Designing an antibody Fv against holo-[acyl-carrier-protein] synthase

The target is holo-[acyl-carrier-protein] synthase from Eggerthellaceae: MIKGIGVDLASISETKDAIDGDPVFERYAFTQRERSYARSRGKAEEHFAVMLALKEAVTKALAPAAGKDVFDTKDIEVLHTAAGAPFVADTPSFSAFLAAHGIESVHVSATHEGEYACGIAVAEGPADNL

The starting Fv, numbered sequentially along each chain: VH: EVQLQESGPSLVKPSQTLSLTCSVTGDSITRYVWSWIRKFPGNKLEYMGYISSSGRTYYHPSLKSRISITRDTSKNQYYLQLNSVTTEDTATYYCARYPQDYWGQGTSVTVSS VL: DIVLTQSPATLSVTPGDSVSLSCRASQSVSSFLHWYQQKSHESPRLLIKYASQLQSGIPSRFSGSGSGTDFTLSINSVETEDFGMYFCQQAYLKPYTFGGGTKLEIK

The predicted pose of the binder on its target:
Amino acid sequence: MIKGIGVDLASISETKDAIDGDPVFERYAFTQRERSYARSRGKAEEHFAVMLALKEAVTKALAPAAGKDVFDTKDIEVLHTAAGAPFVADTPSFSAFLAAHGIESVHVSATHEGEYACGIAVAEGPADNL
Amino acid sequence: EVQLQESGPSLVKPSQTLSLTCSVTGDSITRYVWSWIRKFPGNKLEYMGYISSSGRTYYHPSLKSRISITRDTSKNQYYLQLNSVTTEDTATYYCARYPQDYWGQGTSVTVSS
Amino acid sequence: DIVLTQSPATLSVTPGDSVSLSCRASQSVSSFLHWYQQKSHESPRLLIKYASQLQSGIPSRFSGSGSGTDFTLSINSVETEDFGMYFCQQAYLKPYTFGGGTKLEIK
Repeated sequence: MIKGIGVDLASISETKDAIDGDPVFERYAFTQRERSYARSRGKAEEHFAVMLALKEAVTKALAPAAGKDVFDTKDIEVLHTAAGAPFVADTPSFSAFLAAHGIESVHVSATHEGEYACGIAVAEGPADNL
Repeated sequence: EVQLQESGPSLVKPSQTLSLTCSVTGDSITRYVWSWIRKFPGNKLEYMGYISSSGRTYYHPSLKSRISITRDTSKNQYYLQLNSVTTEDTATYYCARYPQDYWGQGTSVTVSS
Repeated sequence: DIVLTQSPATLSVTPGDSVSLSCRASQSVSSFLHWYQQKSHESPRLLIKYASQLQSGIPSRFSGSGSGTDFTLSINSVETEDFGMYFCQQAYLKPYTFGGGTKLEIK
């Protein structure tokens, strides 16, 4: 059963401005693995923008089930398969948060075109007992 | 150590252009992002806009028709120009380095006849 | 525009008290929320960035918490130099906006 859906847009140029404006932002907003992935490629700001959009989309997808509880966006770690498809890392803290709110899995997809990156997330889990 | 200092007129007549300079020492304005922020009477703060490390600008939508932020990298200065001012533009104006970890001392600007 | 509502508007305390200042956003700002202190006749000073990250040179009695819409600035054992205005600011969605402020004053 779908527990929530989230979508978010991130501006690529605004993401670049944030990274250029505060050296701490990149280390705060992204894990080492996320930074390594984005920086190993051309146009790192596009990859960072995709990751921001995905983190926000995941947060929105969790919100219907989580109520007022919020998982820190830095700790929503976006990794990639060998084929380049994004997924959310199954970290202990993230898995515990999902379990506490009746969510079994989170699925993500992203794209970018021109100025924007777009992320979508779907949270799914068991059917509700009405 | 990064220091910012605003300079410009303290009194401007309505319909005129307000022009302020931010002088930066201790770092290059070709790095980071450089902001203009104002504080109205009554403790209301407004983020007016910025100029990025590459010279790209952002302006608050309500000001977009009247505001210009520019820089002179050879002088390590960046500038605020606000056209067609009214008494509602009376405020203390601050330059600051994004995310606002360094601020100038502020310059009080009064718009009156 | 994202509205930041700070409460209380004024907080009167005795030095040594521990206090919490609230900032509530009209929609999620994730963790992109900063806290500033402004004393009379001074420029604002950054205390906390990204909701919880203590700025270099700020005393450890200051801390921040929250994510999404509800944020708190905490001061453990208020000192006389701590009173003044406190503002929150979101840097998530343009236009960036500030809260209306909380005045911390000595009782």

All structures and binding outcomes here are computed predictions, not laboratory measurements.

Q: Heavy-chain V33, in CDR-H1, rests against target D17 and G21. What is V33G likely to do to binding?

A: Likely diminish it greatly. The model no longer places the Fv reliably. Glycine probably leaves a gap against the target helix and loosens the loop.

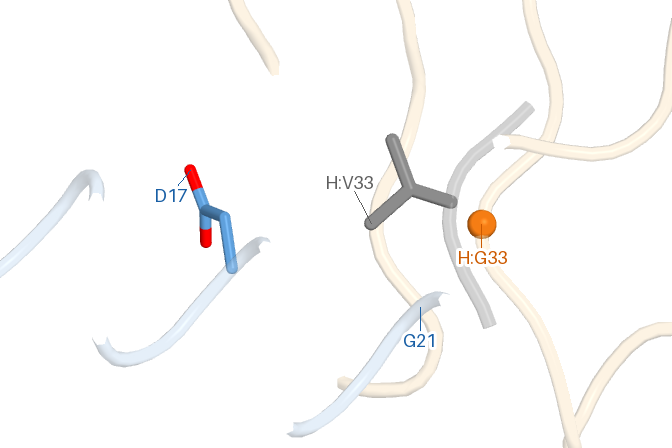
Heavy-chain V33G near target D17 and G21, with the old side chain gray, the new residue orange and the target blue. Here and below, any dashes link polar atoms that lie close in one sampled model; the description keeps to bonds found in a majority of the models.

Q: Heavy-chain P99, in CDR-H3, touches target loop residue D22. Will P99A let the binder engage more strongly?

A: Yes, much more strongly in the prediction, and this variant becomes the incumbent, the base for further edits. Alanine keeps the contact. Heavy-chain Y98 gains target A18 and light-chain F32 gains target Y28, though other contacts lapse. Removing proline's ring may let the loop settle better.

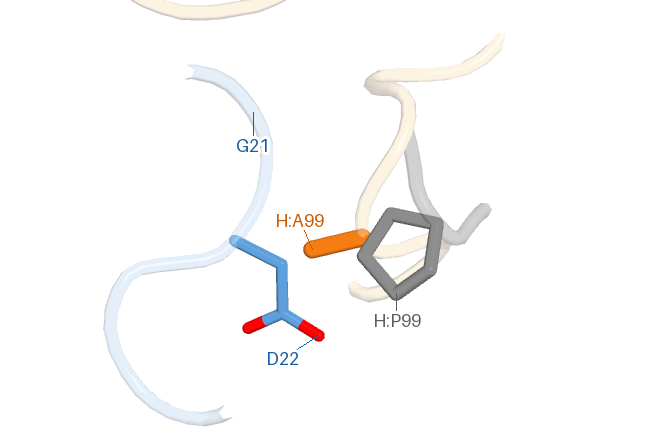
Heavy-chain P99A near target G21 and D22.

Q: In CDR-H2, heavy-chain S53 hydrogen-bonds to target D20 and heavy-chain Y58 has no steady contact, while light-chain Q53 grazes target V24 and Y28. Where does heavy-chain S53K and Y58L plus light-chain Q53L land relative to the incumbent?

A: Above it in predicted binding, so all three edits carry forward. The lysine lies against target D20, heavy-chain L58 meets target E14, and light-chain L53 brushes target V24. Better packing along the acidic helix may contribute, but no single edit can be credited.

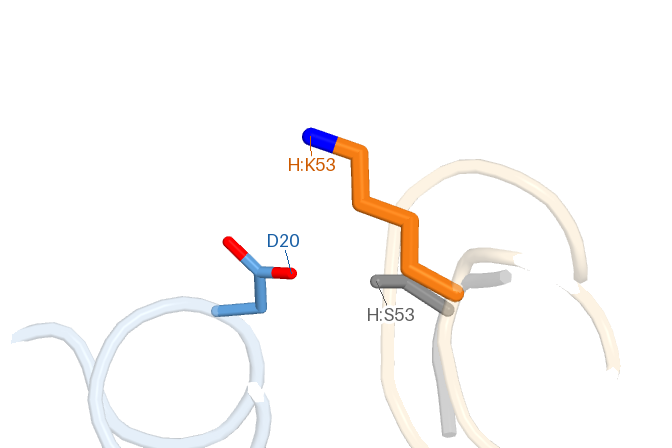
Heavy-chain S53K beside target D20.

Q: Heavy-chain S52 grazes target D17, heavy-chain Y98 covers target A18, G21 and D22, and heavy-chain A99 also meets that aspartate. Does binding rise after S52D, Y98W and A99Y?

A: No, predicted binding falls sharply, and no reliable complex emerges. An added acid near target D17 could be repelled, and larger rings could crowd CDR-H3.

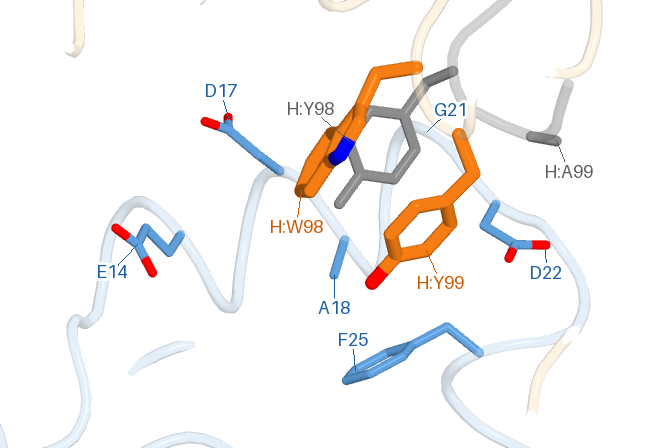
Heavy-chain Y98W and A99Y near target A18, G21 and D22.

Q: Light-chain Y92, in CDR-L3, touches and hydrogen-bonds to target E56. In which direction does Y92N push binding?

A: Nowhere much; predicted binding stays put, as does the incumbent. Asparagine hardly reaches target E56, suggesting that bond adds little here.

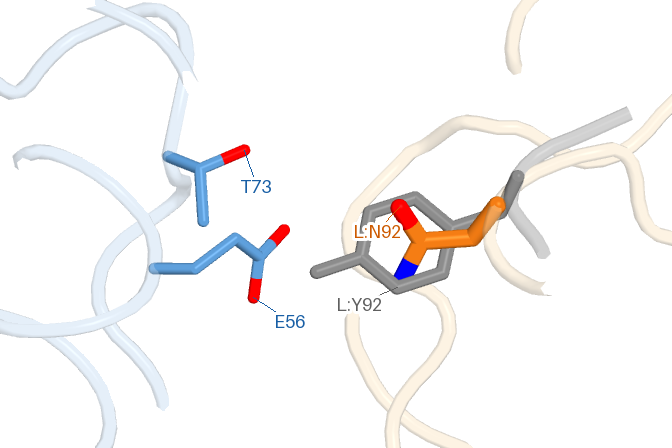
Light-chain Y92N near target E56 and T73.

Q: Heavy-chain L58 and A99 touch target E14 and D22 respectively. Light-chain Y50, in CDR-L2, hydrogen-bonds to target D22 and lies against its V24, F25 and Y28. Does combining heavy-chain L58T and A99Y with light-chain Y50P help or hurt?

A: It hurts predicted binding. Threonine only skims the target, the new tyrosine spans target D22 through V24, and proline retains only target Y28. Losing the light-chain ring is a plausible cause, though not an isolated one.

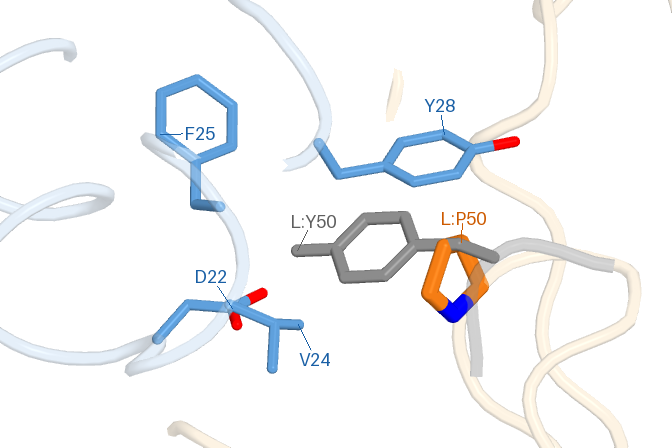
Light-chain Y50P near target D22, V24, F25 and Y28.

Q: Heavy-chain R56, in CDR-H2, hydrogen-bonds to target S13 and forms a salt bridge with target D17. What is R56Y likely to do to binding?

A: Likely diminish it. Tyrosine hydrogen-bonds to both residues, but a neutral group apparently cannot replace the charge pair.

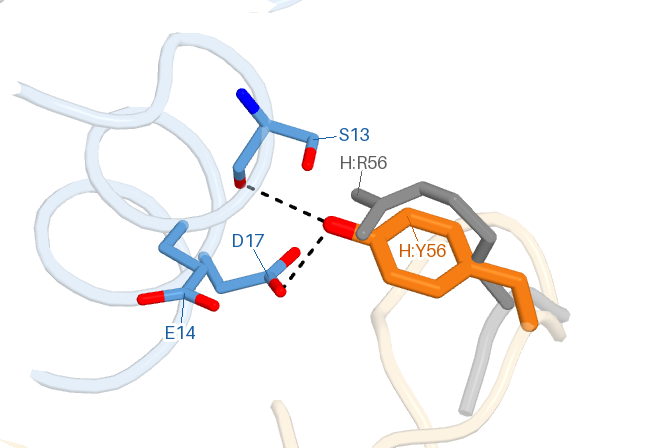
Heavy-chain R56Y near target S13, E14 and D17.

Q: Heavy-chain Y50 hydrogen-bonds to target D17. In CDR-L1, light-chain S28 grazes target V70, and light-chain S31 hydrogen-bonds to target Y28 and D72. Will heavy-chain Y50R with light-chain S28I and S31Q engage the target more strongly?

A: No, far less strongly, the model predicts. Arginine forms a salt bridge with target D17, but isoleucine only brushes target E56 and K60, and glutamine loses serine's hydrogen bonds. The lost bonds or the lost ring may outweigh the new bridge.

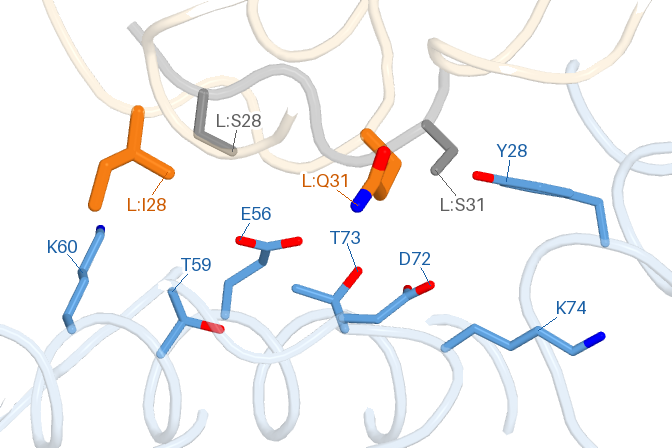
Light-chain S31Q and S28I near target Y28, E56, K60 and D72.

Q: Heavy-chain S52, in CDR-H2, only just reaches target D17. Where does the S52R variant land relative to the incumbent?

A: Far below it in predicted binding. The new arginine pairs with target D17, while heavy-chain R56 loses its own bridge there. It seems to displace a better-placed partner, and a new bridge from heavy-chain K53 to target D20 does not compensate.

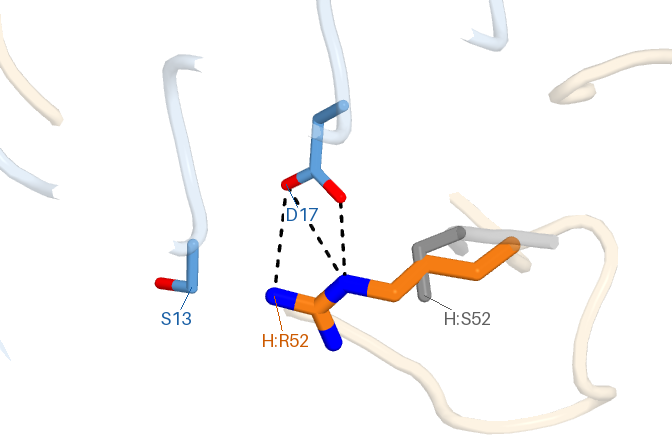
Heavy-chain S52R near target S13 and D17.

Q: Heavy-chain A99 sits against target D22. Does binding rise after A99S?

A: No, predicted binding stays about flat, and alanine remains. Serine makes the same contact, so small size may matter more than polarity.

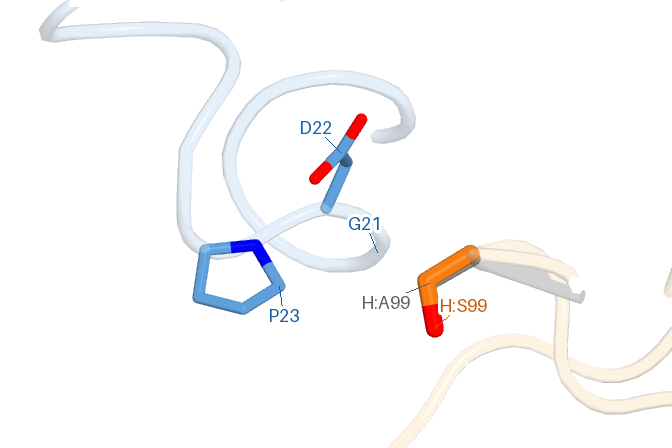
Heavy-chain A99S near target G21, D22 and P23.

Q: Heavy-chain S52 grazes target D17, heavy-chain L58 touches target E14, and light-chain Y92 hydrogen-bonds to target E56. In which direction do S52A, L58N and Y92L together push binding?

A: Nowhere notable in the prediction, so none is kept. Alanine still grazes target D17, asparagine hydrogen-bonds to target E14, and leucine nearly loses target E56. The effects may be small or may cancel.

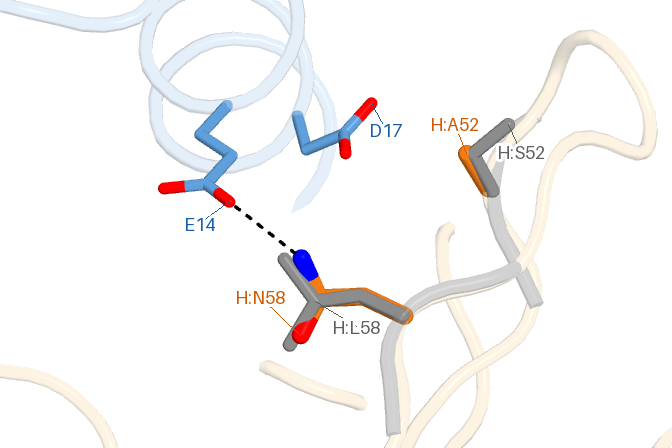
Heavy-chain L58N and S52A near target E14 and D17.

Q: Heavy-chain Y50, in CDR-H2, both presses against and hydrogen-bonds to target D17. Does Y50Q help or hurt?

A: It hurts predicted binding badly. Glutamine keeps the hydrogen bond but not the packing, and light-chain K94 loses its salt bridge to target E14. The ring probably braces the wider interface.

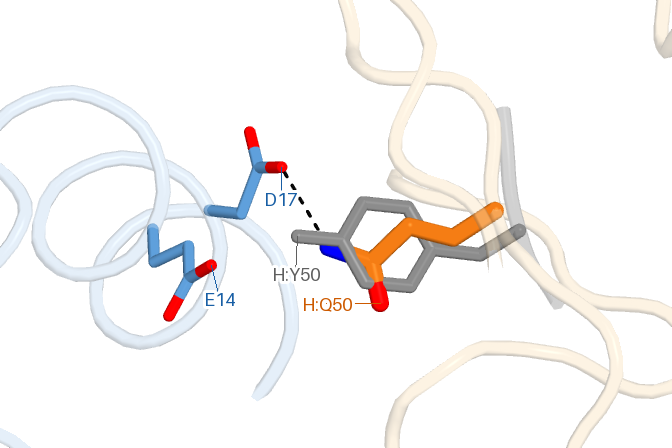
Heavy-chain Y50Q near target E14 and D17.

Q: Light-chain L93, in CDR-L3, makes no consistent target contact. What is L93P likely to do to binding?

A: Likely enhance it, and this variant becomes the incumbent. Proline only brushes target E14, but neighbouring light-chain Y92 now packs against that residue and hydrogen-bonds to target T15. Light-chain S30 trades hydrogen bonds to target D72 and T73 for one to target E56. Proline may act indirectly, by shaping the loop.

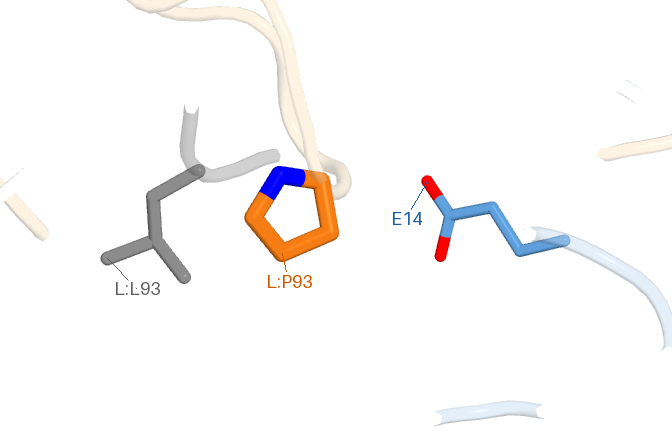
Light-chain L93P beside target E14.

Q: Heavy-chain L58 leans on target E14. Will L58E let the binder engage more strongly?

A: No, about as strongly by prediction, and leucine stays. Glutamate sits near the like-charged target D17, while light-chain Y96 gains contact with target E14. The contacts do not clearly explain why the charge is tolerated.

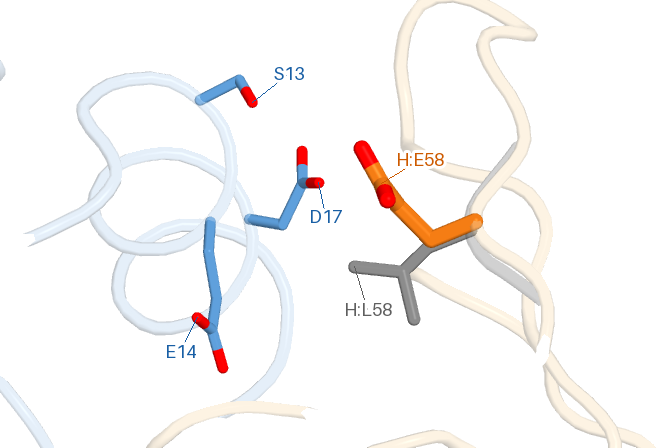
Heavy-chain L58E near target S13, E14 and D17.

Q: Light-chain F32, in CDR-L1, nestles against target helix residues F25 and A29. Where does the F32M variant land relative to the incumbent?

A: Below it in predicted binding. Methionine keeps target F25 but loses target A29, and light-chain Y92 loses packing against target T15 and A18. A flat, rigid ring probably fills this hydrophobic patch better.

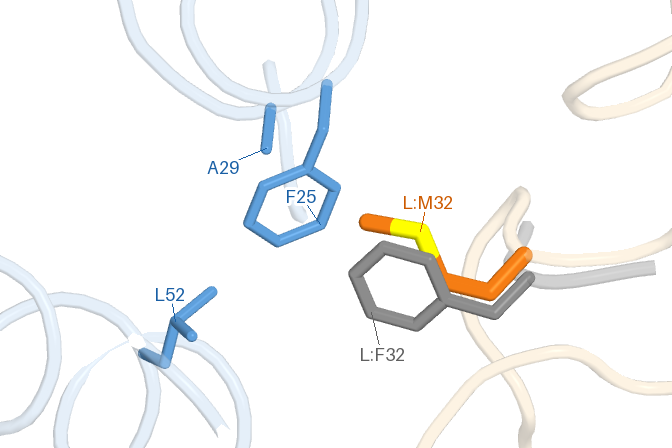
Light-chain F32M near target F25, A29 and L52.

Q: Heavy-chain K53 lies against target D20. Does binding rise after K53Y?

A: No, predicted binding falls steeply. Tyrosine touches and hydrogen-bonds to target K16 and D20, but heavy-chain V33 and Y98 and light-chain Y92 each lose some packing. The bulky ring may shift the Fv out of its better fit.

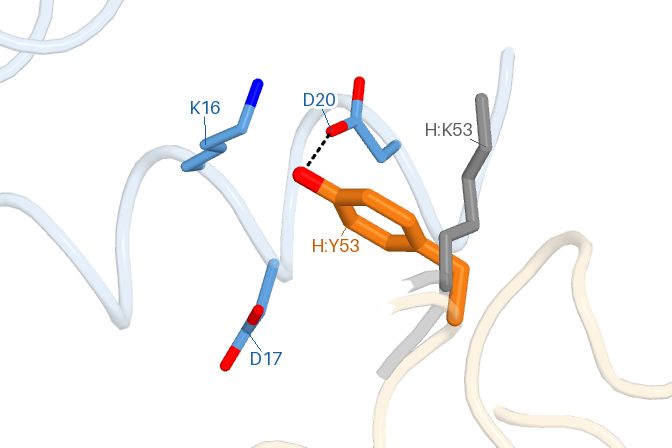
Heavy-chain K53Y near target K16, D17 and D20.

The best design, predicted to bind far better than the start, carries heavy-chain S53K, Y58L and P99A with light-chain Q53L and L93P: VH: EVQLQESGPSLVKPSQTLSLTCSVTGDSITRYVWSWIRKFPGNKLEYMGYISKSGRTLYHPSLKSRISITRDTSKNQYYLQLNSVTTEDTATYYCARYAQDYWGQGTSVTVSS VL: DIVLTQSPATLSVTPGDSVSLSCRASQSVSSFLHWYQQKSHESPRLLIKYASLLQSGIPSRFSGSGSGTDFTLSINSVETEDFGMYFCQQAYPKPYTFGGGTKLEIK

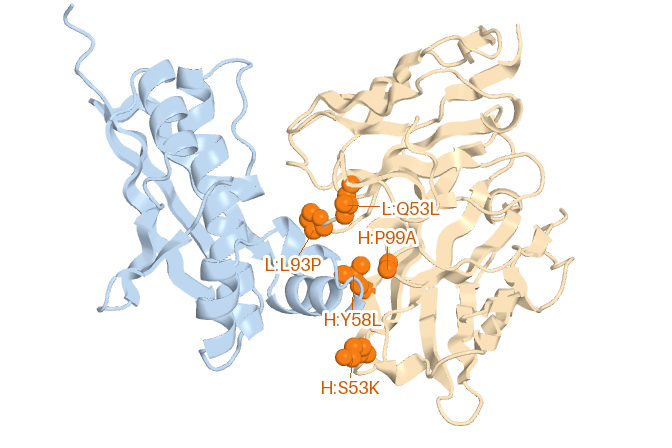
The final complex, with the target pale blue, the binder pale orange and side chains that differ from the start as orange spheres.

Along the target's acidic stretch from E14 to D22, the predictions favor a heavy chain with valine's bulk at 33, an aromatic ring at 50, a positive charge at 56, lysine over tyrosine at 53, and alanine or serine at 99. Heavy-chain 52 seems best left small, while heavy-chain 58 tolerates varied chemistry.

On the light chain, they favor an aromatic ring at 32, and probably at 50, against the hydrophobic patch around target F25. They also favor proline at light-chain 93, which appears to bring the adjacent tyrosine into fuller contact. They argue against crowding target D17 with another arginine, and against gaining hydrogen bonds or salt bridges at the expense of existing packing.